# A minibinder against an SRPBCC family protein

The surface that the binder covered on its target, an SRPBCC family protein, was largely helical and rich in aromatic and leucine side chains, with loops alongside. The binder, a miniprotein of 66 residues, met it with its first and third helices.

Target sequence: MVFARTKLVLEDNCFEEEPGSIELKYIGPNPTKLYHEVYELIRSVYGVPEGYVNETQSNWGKTKTGEKFKVRWWIHKDMDVYTYLFIRVDLAGEGNEKEGWATIKIKPIMRTEYPQDTIWQRSILYEMLRTFWHRTFYYRKREQYADHCRRATIMFQNKLKELFEKLKHGST

Starting binder sequence: DSPPKLKFKKMIVDYLEKYGLYRSDENKREVEERLQRLIDESKDDEDEFYRASMAFVEDYLEQLNQ

Predicted structure:
Amino acid sequence: MVFARTKLVLEDNCFEEEPGSIELKYIGPNPTKLYHEVYELIRSVYGVPEGYVNETQSNWGKTKTGEKFKVRWWIHKDMDVYTYLFIRVDLAGEGNEKEGWATIKIKPIMRTEYPQDTIWQRSILYEMLRTFWHRTFYYRKREQYADHCRRATIMFQNKLKELFEKLKHGST
Amino acid sequence: DSPPKLKFKKMIVDYLEKYGLYRSDENKREVEERLQRLIDESKDDEDEFYRASMAFVEDYLEQLNQ
């Protein structure tokens, strides 16, 4: 029995419709400034400390026209003991102080993980009770968390658009 | 008492009886009373009810294996 079970992970995109991600494009000066500015915006909008934003990819290179970069962040935001938001933010761009471009892609994921560390947690009875509880009670909480995820991500999108306008016109 | 909490309790009680996991009729009554108390004490906190009930069942089954 101990090895007959796998960890149950439920993964949903916070946006129900395809493509399930948001893409924003920037055209203007100083695209490399987005690296710091987007990071700080992630922390403020999702309300997470530094340890909850992981940079899992970072590629920087100089080109004849400036700097080219590609960065990926994963944001981990706990909602309760079972469910957390797991948001991917991709930032890529190239340019200099006078001109450039960047793209930002946001993929907001909600994950629910049920523990299966003990013999009890792997038992048939546990699985029956957990499945009943999930379908009867917990699904409403997951819907609330998904709604929060959508609202926070829409706020992030709007603040990114504001940031783009400020950066495009040289404001600080 | 909410009907889903009562069904949850019934699932536990029926399983324990079906697989012969009660030590006596008195033990069965004690388990049922404990689960009913968890329903009553949890009021509107369904997450607390779930976690307390699952902890109780785990402890009960562990004692049976001793």
């Amino acid at each position: 029995m101990v090895f007959a079970r796998t960890k149950l992970v439920l993964e949903d995109n916070c946006f129900e419709e395809e493509p399930g991600s948001i893409e924003l494009k920037y055209i203007g000066p100083n695209p490399t400034k987005l690296y710091h500015e987007v990071y700080e915006l992630i922390r403020s909008v999702y309300g997470v400390p530094e340890g909850y934003v992981n940079e899992t990819q970072s590629n920087w290179g100089k080109t004849k026209t400036g700097e080219k970069f590609k960065v990926r962040w994963w944001i981990h935001k706990d909602m309760d003991v079972y469910t957390y938001l797991f948001i991917r933010v991709d930032l890529a761009g190239e340019g200099n102080e006078k001109e450039g471009w960047a793209t930002i892609k946001i993929k907001p994921i909600m994950r629910t993980e049920y523990p299966q560390d003990t013999i009890w947690q792997r038992s048939i009875l546990y699985e029956m009770l957990r499945t009943f509880w999930h379908r009867t009670f917990y699904y409403r909480k997951r819907e609330q968390y998904a709604d929060h995820c959508r609202r926070a991500t829409i706020m992030f999108q709007n603040k990114l658009k504001e940031l783009f306008e400020k950066l495009k016109h040289g404001s600080t | 008492d909410s009907p889903p909490k009562l069904k949850f309790k019934k699932m536990i009680v029926d399983y324990l009886e079906k697989y012969g996991l009660y030590r006596s009729d008195e033990n069965k009554r004690e388990v049922e009373e404990r689960l009913q108390r968890l329903i009553d004490e949890s009021k509107d906190d369904e997450d607390e009810f779930y976690r307390a009930s699952m902890a109780f069942v785990e402890d009960y089954l562990e004692q049976l294996n001793q």

At the start, binder helix 1 lay along the target's L125, M128, L129, F132, T136 and F137. Helix 3 ran from the target's K141, past W133 and Y126, to W120. Every structure and binding effect described here was computed, and nothing was measured. Each mutant was made from, and compared with, the best design so far, called the working design.

## 1. F8I

The F8I mutant scored below the starting design. In binder helix 1, F8 had rested against the target's L129 and F132, and isoleucine kept both partners. New contacts even appeared elsewhere, from binder P4 to target F132 and from binder D47 to target W133. The contacts alone therefore did not explain the decline, although a small branched side chain may have filled the site less fully than a ring.

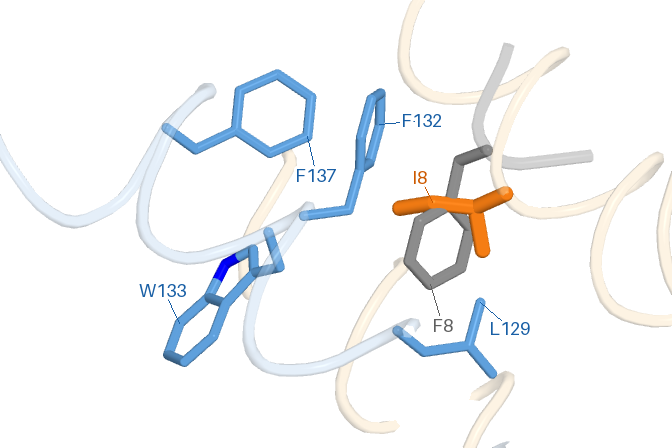
The F8I change, with the old side chain in gray, the new one in orange and target residues L129, F132, W133 and F137 in blue. The close-ups each come from a single predicted structure, whose polar contacts are dashed; the discussion ignores those that don't recur across predictions.

## 2. D47N

Predicted affinity was lower with D47N, in helix 3. The aspartate had formed a salt bridge with the target's K141. Asparagine, similar in shape but uncharged, hydrogen-bonded to the target's D80 instead, while binder Y50 gained a contact with target Y82. These gains apparently did not make up for the lost ion pair.

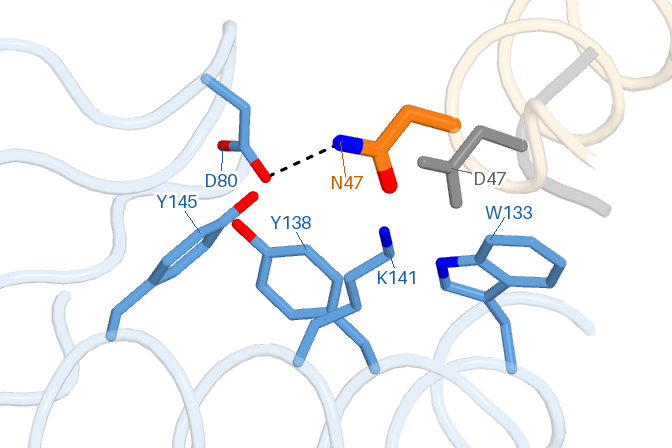
The D47N change among target residues D80, W133, Y138, K141 and Y145.

## 3. Y15T

With Y15T, the binder scored far below the working design. The tyrosine, in helix 1, had leaned on the target's L125, and the mutant could not be placed reliably on the target. Threonine was probably too short and polar to cover this leucine surface.

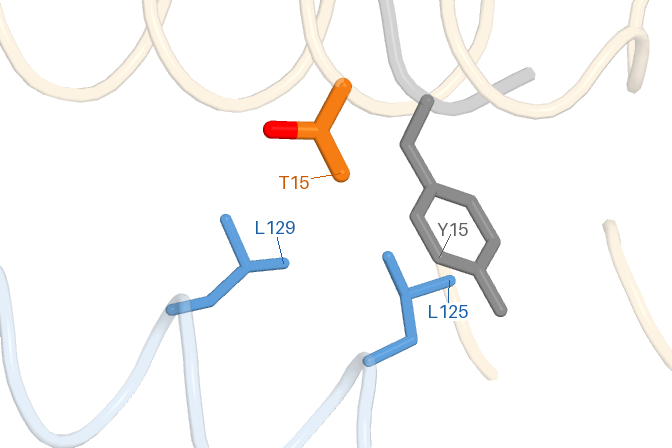
The Y15T change beside target residues L125 and L129.

## 4. Y50R

The Y50R change gave a much lower predicted affinity. From helix 3, Y50 had lain against the target's R130 and W133. No dependable binding mode emerged for the mutant, but exchanging a ring for a positive charge beside the target's own arginine was a plausible cause.

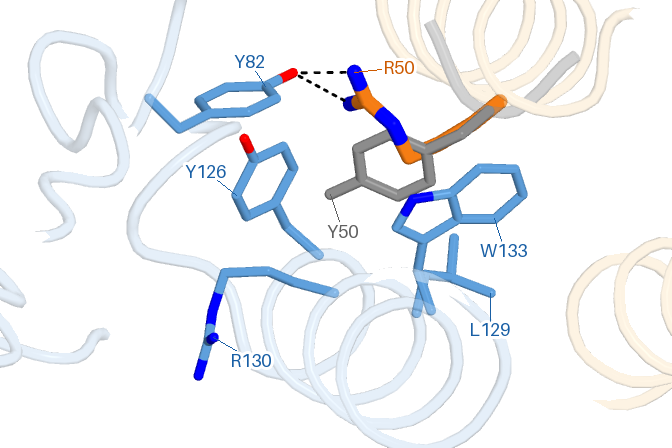
The Y50R change with target residues Y82, Y126, R130 and W133.

## 5. Y50L

Y50L, at the same position, also scored far below the working design. Its placement on the target was uncertain, so no new contacts could be assigned. Since leucine carried no charge, the result suggested that hydrophobicity alone could not replace a flat ring against the target's R130 and W133.

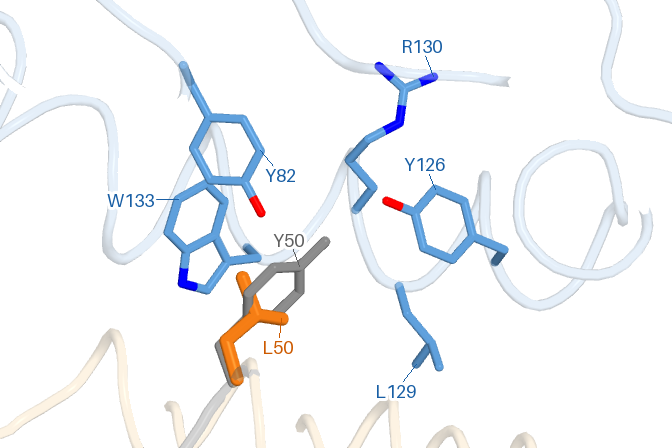
The Y50L change with target residues Y82, Y126, R130 and W133.

## 6. F8W, Y15I and D47V

The mutant combining F8W, Y15I and D47V scored above the starting design and became the working design. In helix 1, W8 retained the target's L129 and F132 and extended to W133 and F137, while I15 touched L129 as well as L125. In helix 3, V47 gave up the salt bridge to target K141 and settled among D80, Y82, W133 and Y138.

The rest of the interface adjusted. Binder K7 moved from target F132 to F137, Y50 reached target Y82, and M54 gained a backbone hydrogen bond to target W120, whereas P4 and M11 lost the target's T136 and M128, respectively. Broader nonpolar coverage of the target's aromatic rings was a likely source of the gain, but no single change could be credited.

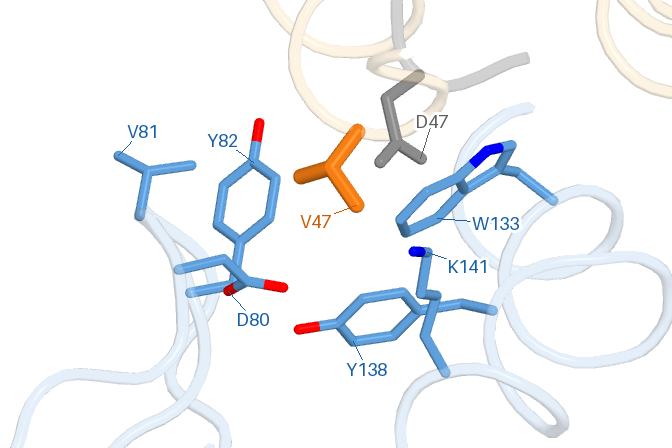
The D47V change among target residues D80, Y82, W133, Y138 and K141.

## 7. V47F

Predicted affinity was far lower after V47F. Valine had fitted between the target's loop residues D80 and Y82 and its helical residues W133 and Y138, and with phenylalanine no trustworthy complex was obtained. The space probably could not hold so large a side chain.

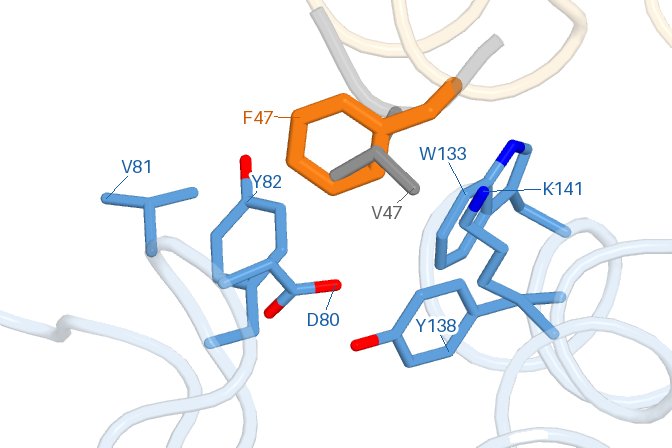
The V47F change among target residues D80, Y82, W133 and Y138.

## 8. P4L

The P4L mutant scored below the working design. Near the start of helix 1, leucine touched the target's F137 just as proline had. The losses lay far away, where binder M54 no longer packed against target W120 or hydrogen-bonded to it. The change may have shifted how the whole binder sat.

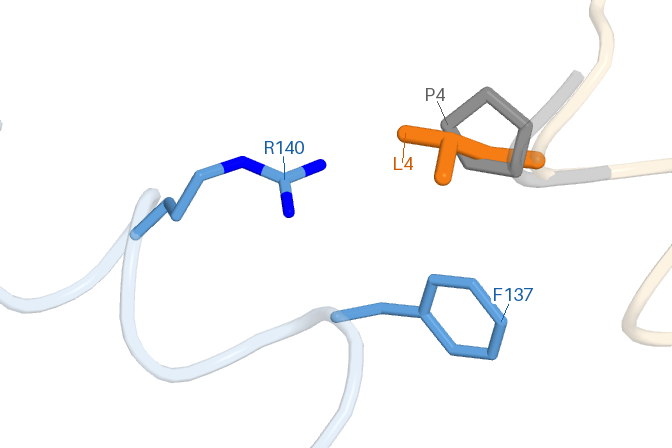
The P4L change near target residues F137 and R140.

## 9. W8F, I15F and E58K

Together, W8F, I15F and E58K gave a far lower predicted affinity. The smaller ring at position 8 kept the target's L129 and F132 but lost W133 and F137, and F15 exchanged target L129 for M128. In helix 3, K58 stayed against target W120 but lacked the glutamate's hydrogen bond to T118.

Binder M11 and I12 picked up target L129, but V47 lost target D80 and M54 lost its backbone hydrogen bond. Reduced aromatic coverage and the missing hydrogen bonds could both have contributed.

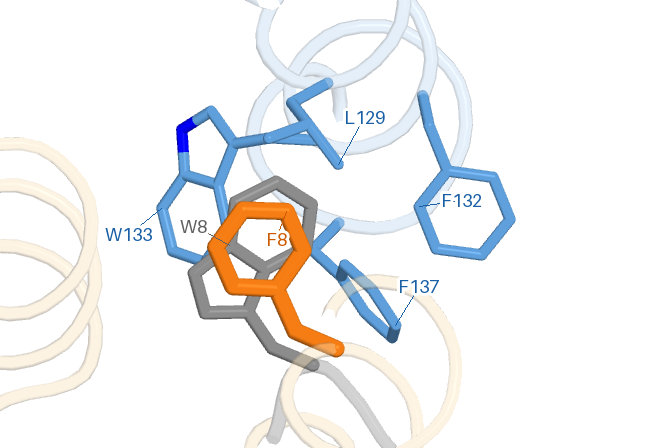
The W8F change with target residues L129, F132, W133 and F137.

## 10. Y19E, R51K and E58A

The mutant carrying Y19E, R51K and E58A scored far below the working design. Y19, in helix 1, had covered the target's M128, whereas glutamate found no lasting partner. K51, like the arginine before it, only grazed the target loop around Y82. A58 still touched target W120 but could not hydrogen-bond to T118.

Binder I15 also lost target L125, and the backbone hydrogen bond from M54 to target W120 disappeared. The changes at 19 and 58 seemed the likelier causes, though neither was tested alone.

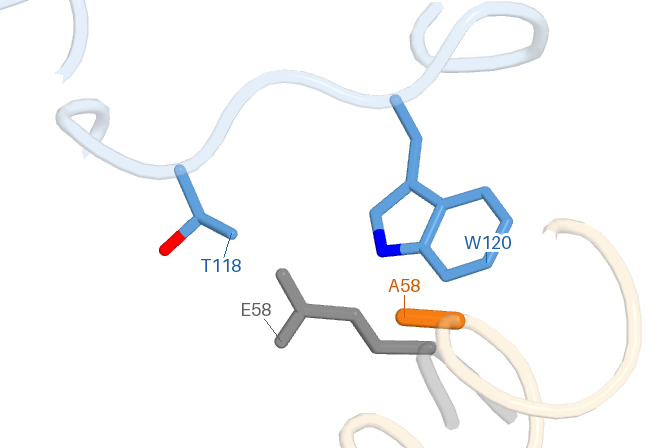
The E58A change beside target residues T118 and W120.

## 11. M54E

M54E left the predicted affinity much lower. The methionine, in helix 3, had nestled among the target's W120, Y126 and L129, and the mutant had no well-defined position on the target. Burying a carboxylate among these side chains would presumably have stripped it of water without supplying a countercharge.

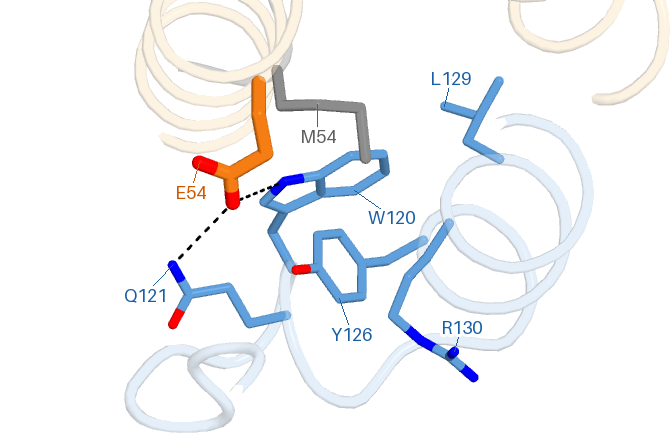
The M54E change among target residues W120, Y126, L129 and R130.

## 12. M11K

Predicted affinity was higher with M11K, and the change was carried into the working design. Both side chains reached from helix 1 to the target's F132, so the contacts offered no clear explanation. Lysine may have laid its methylene groups on the ring while its charged tip faced water or made a cation–π interaction.

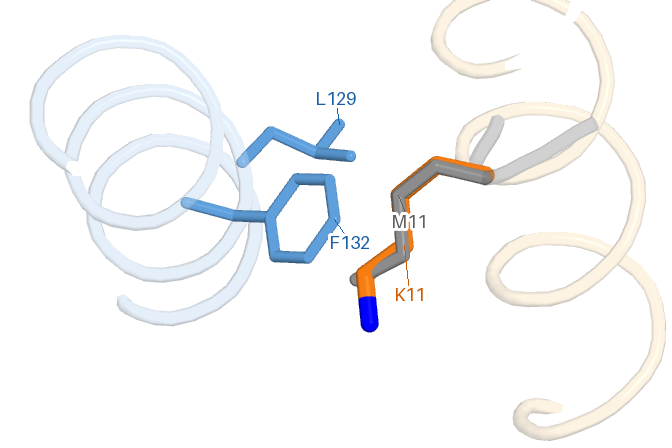
The M11K change beside target residues L129 and F132.

## 13. K11G

The K11G mutant scored far below the new working design. Where lysine had rested on the target's F132, glycine only brushed L129 and F132, and binder I15 lost target L125. Removing the side chain probably uncovered the ring, and the flexibility of glycine may also have loosened helix 1.

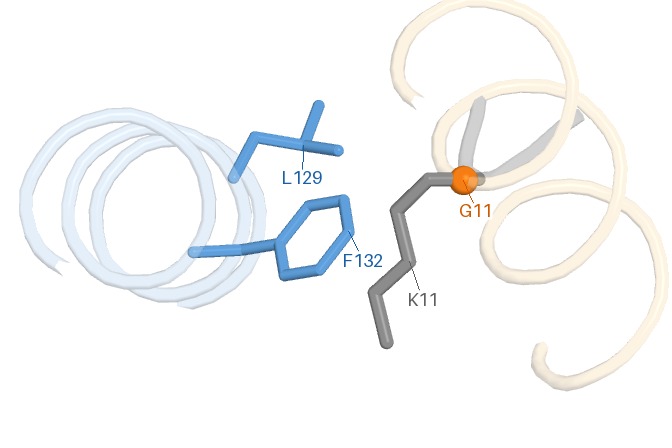
The K11G change beside target residues L129 and F132.

## 14. P4A, V47A and V57M

With P4A, V47A and V57M, predicted affinity was far lower. A4 kept the target's F137, and M57, in helix 3, kept W120. A47, however, retained only target D80 and no longer reached Y82 or Y138, while binder I15 slipped off target L125. An underfilled site at position 47 was a reasonable inference, but the three effects could not be separated.

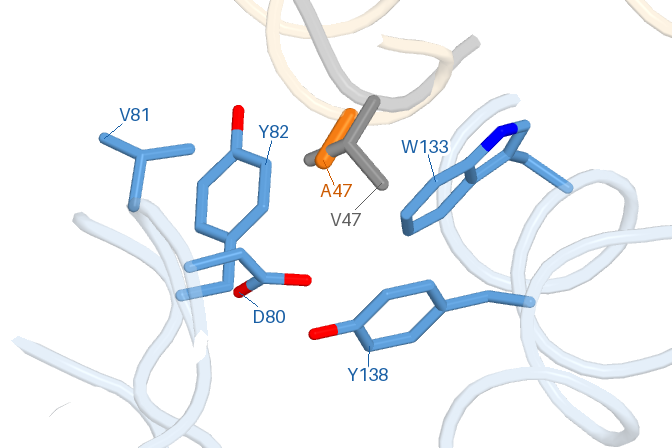
The V47A change among target residues D80, Y82, W133 and Y138.

## 15. I15F, Y50F and R51K

The combination of I15F, Y50F and R51K scored about level with the working design and was not kept. F15 added the target's M128 to L125 and L129, and F50 added R130 to Y82 and W133. K51 merely skimmed target V81 and Y82, where arginine had rested on Y82. The hydroxyl of binder Y50 thus appeared dispensable, although gains and losses might have cancelled.

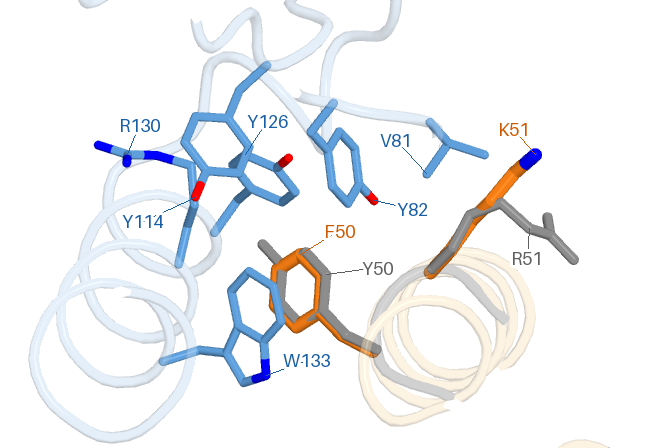
The Y50F and R51K changes with target residues V81, Y82, R130 and W133.

## 16. K11Q, R51P and M54R

A mutant with K11Q, R51P and M54R scored far below the working design. K11 had contacted target F132, R51 target Y82, and M54 the target's W120, Y126 and L129, but the new complex was too uncertain to interpret. Proline could have disrupted helix 3, and arginine, like glutamate earlier, brought a charge to the nonpolar site at 54. The share of each change, K11Q included, remained unknown.

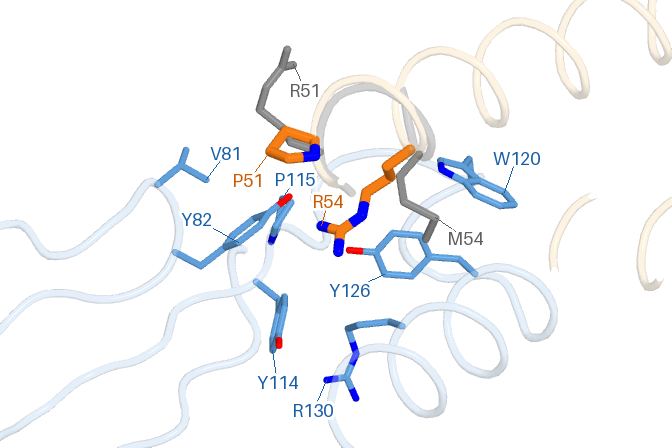
The M54R and R51P changes, laid onto the earlier design's pose, with target residues Y82, Y114, W120, Y126 and R130.

## 17. Y50Q

Y50Q gave a lower predicted affinity. Glutamine preserved the contacts with the target's Y82 and W133 and added a hydrogen bond to Y82. Its planar amide may have partly imitated the ring, as arginine and leucine apparently had not in the starting design, while still offering less packing surface than tyrosine.

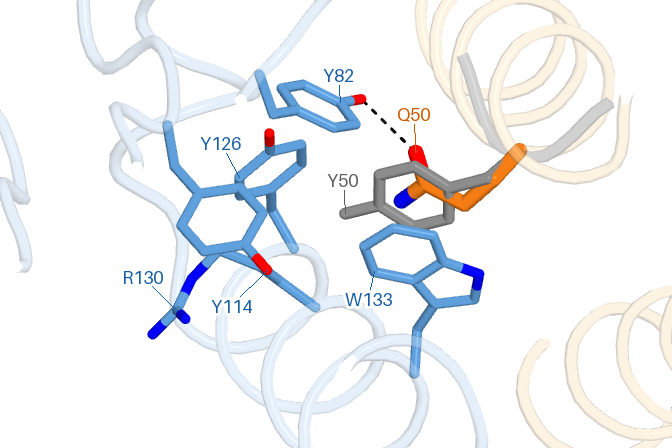
The Y50Q change with target residues Y82, R130 and W133.

## 18. W8D

The W8D mutant scored far below the working design. Tryptophan had spanned the target's L129, F132, W133 and F137, and no reliable arrangement was found with aspartate. A short, charged side chain was presumably unable either to fill this hydrophobic patch or to tolerate burial in it.

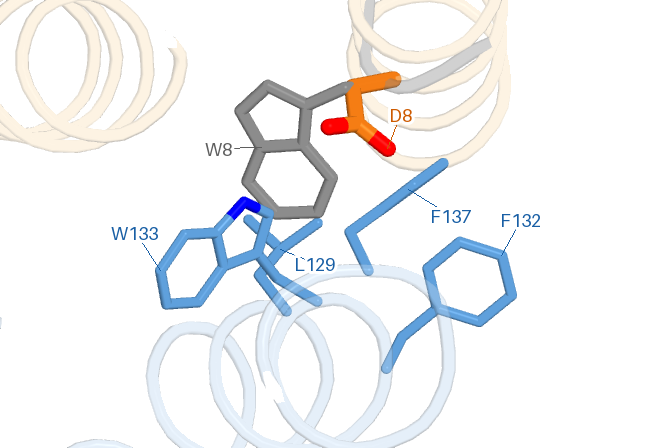
The W8D change, laid onto the earlier design's pose, with target residues L129, F132, W133 and F137.

## The final design

The best design overall was mutant 12, which carried F8W, M11K, Y15I and D47V. Its predicted affinity was far higher than that of the starting design, and its interface was modelled with confidence.

Final binder sequence: DSPPKLKWKKKIVDILEKYGLYRSDENKREVEERLQRLIDESKDDEVEFYRASMAFVEDYLEQLNQ

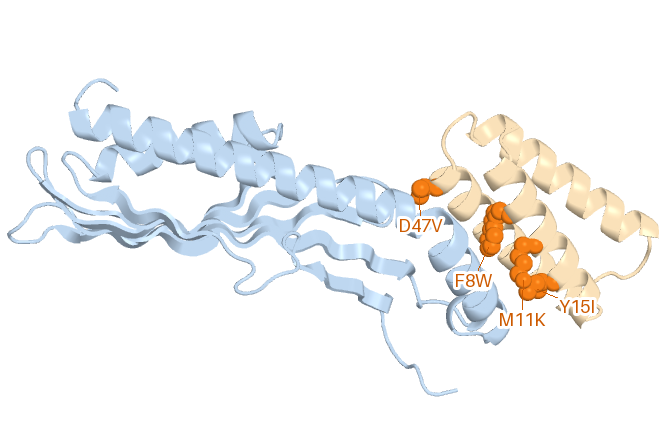
The whole final complex, with the target in pale blue, the binder in pale orange and the side chains that differ from the start as orange spheres.

## What the predictions favored

On binder helix 1, the predictions favored a large aromatic residue at position 8, where tryptophan spanned the target's L129, F132, W133 and F137. Position 11 suited a long side chain against target F132, with lysine ahead of methionine. Position 15 called for hydrophobic bulk over target L125 and L129, and Y19 extended that cover to M128.

On helix 3, they favored a compact nonpolar residue at 47, valine in the best design, an aromatic ring at 50 against target Y82 and W133, and methionine at 54. Binder M54, V57, E58 and L61 gathered around the target's W120, and E58 hydrogen-bonded to T118. Support for I15, Y19, V47 and E58 came wholly or partly from combined changes.

The changes to avoid, by these predictions, were a charge at 8, 50 or 54, an aliphatic replacement for the ring at 8 or 50, leucine at 4, glycine at 11, threonine at 15, a bulky ring at 47 and, probably, proline within helix 3.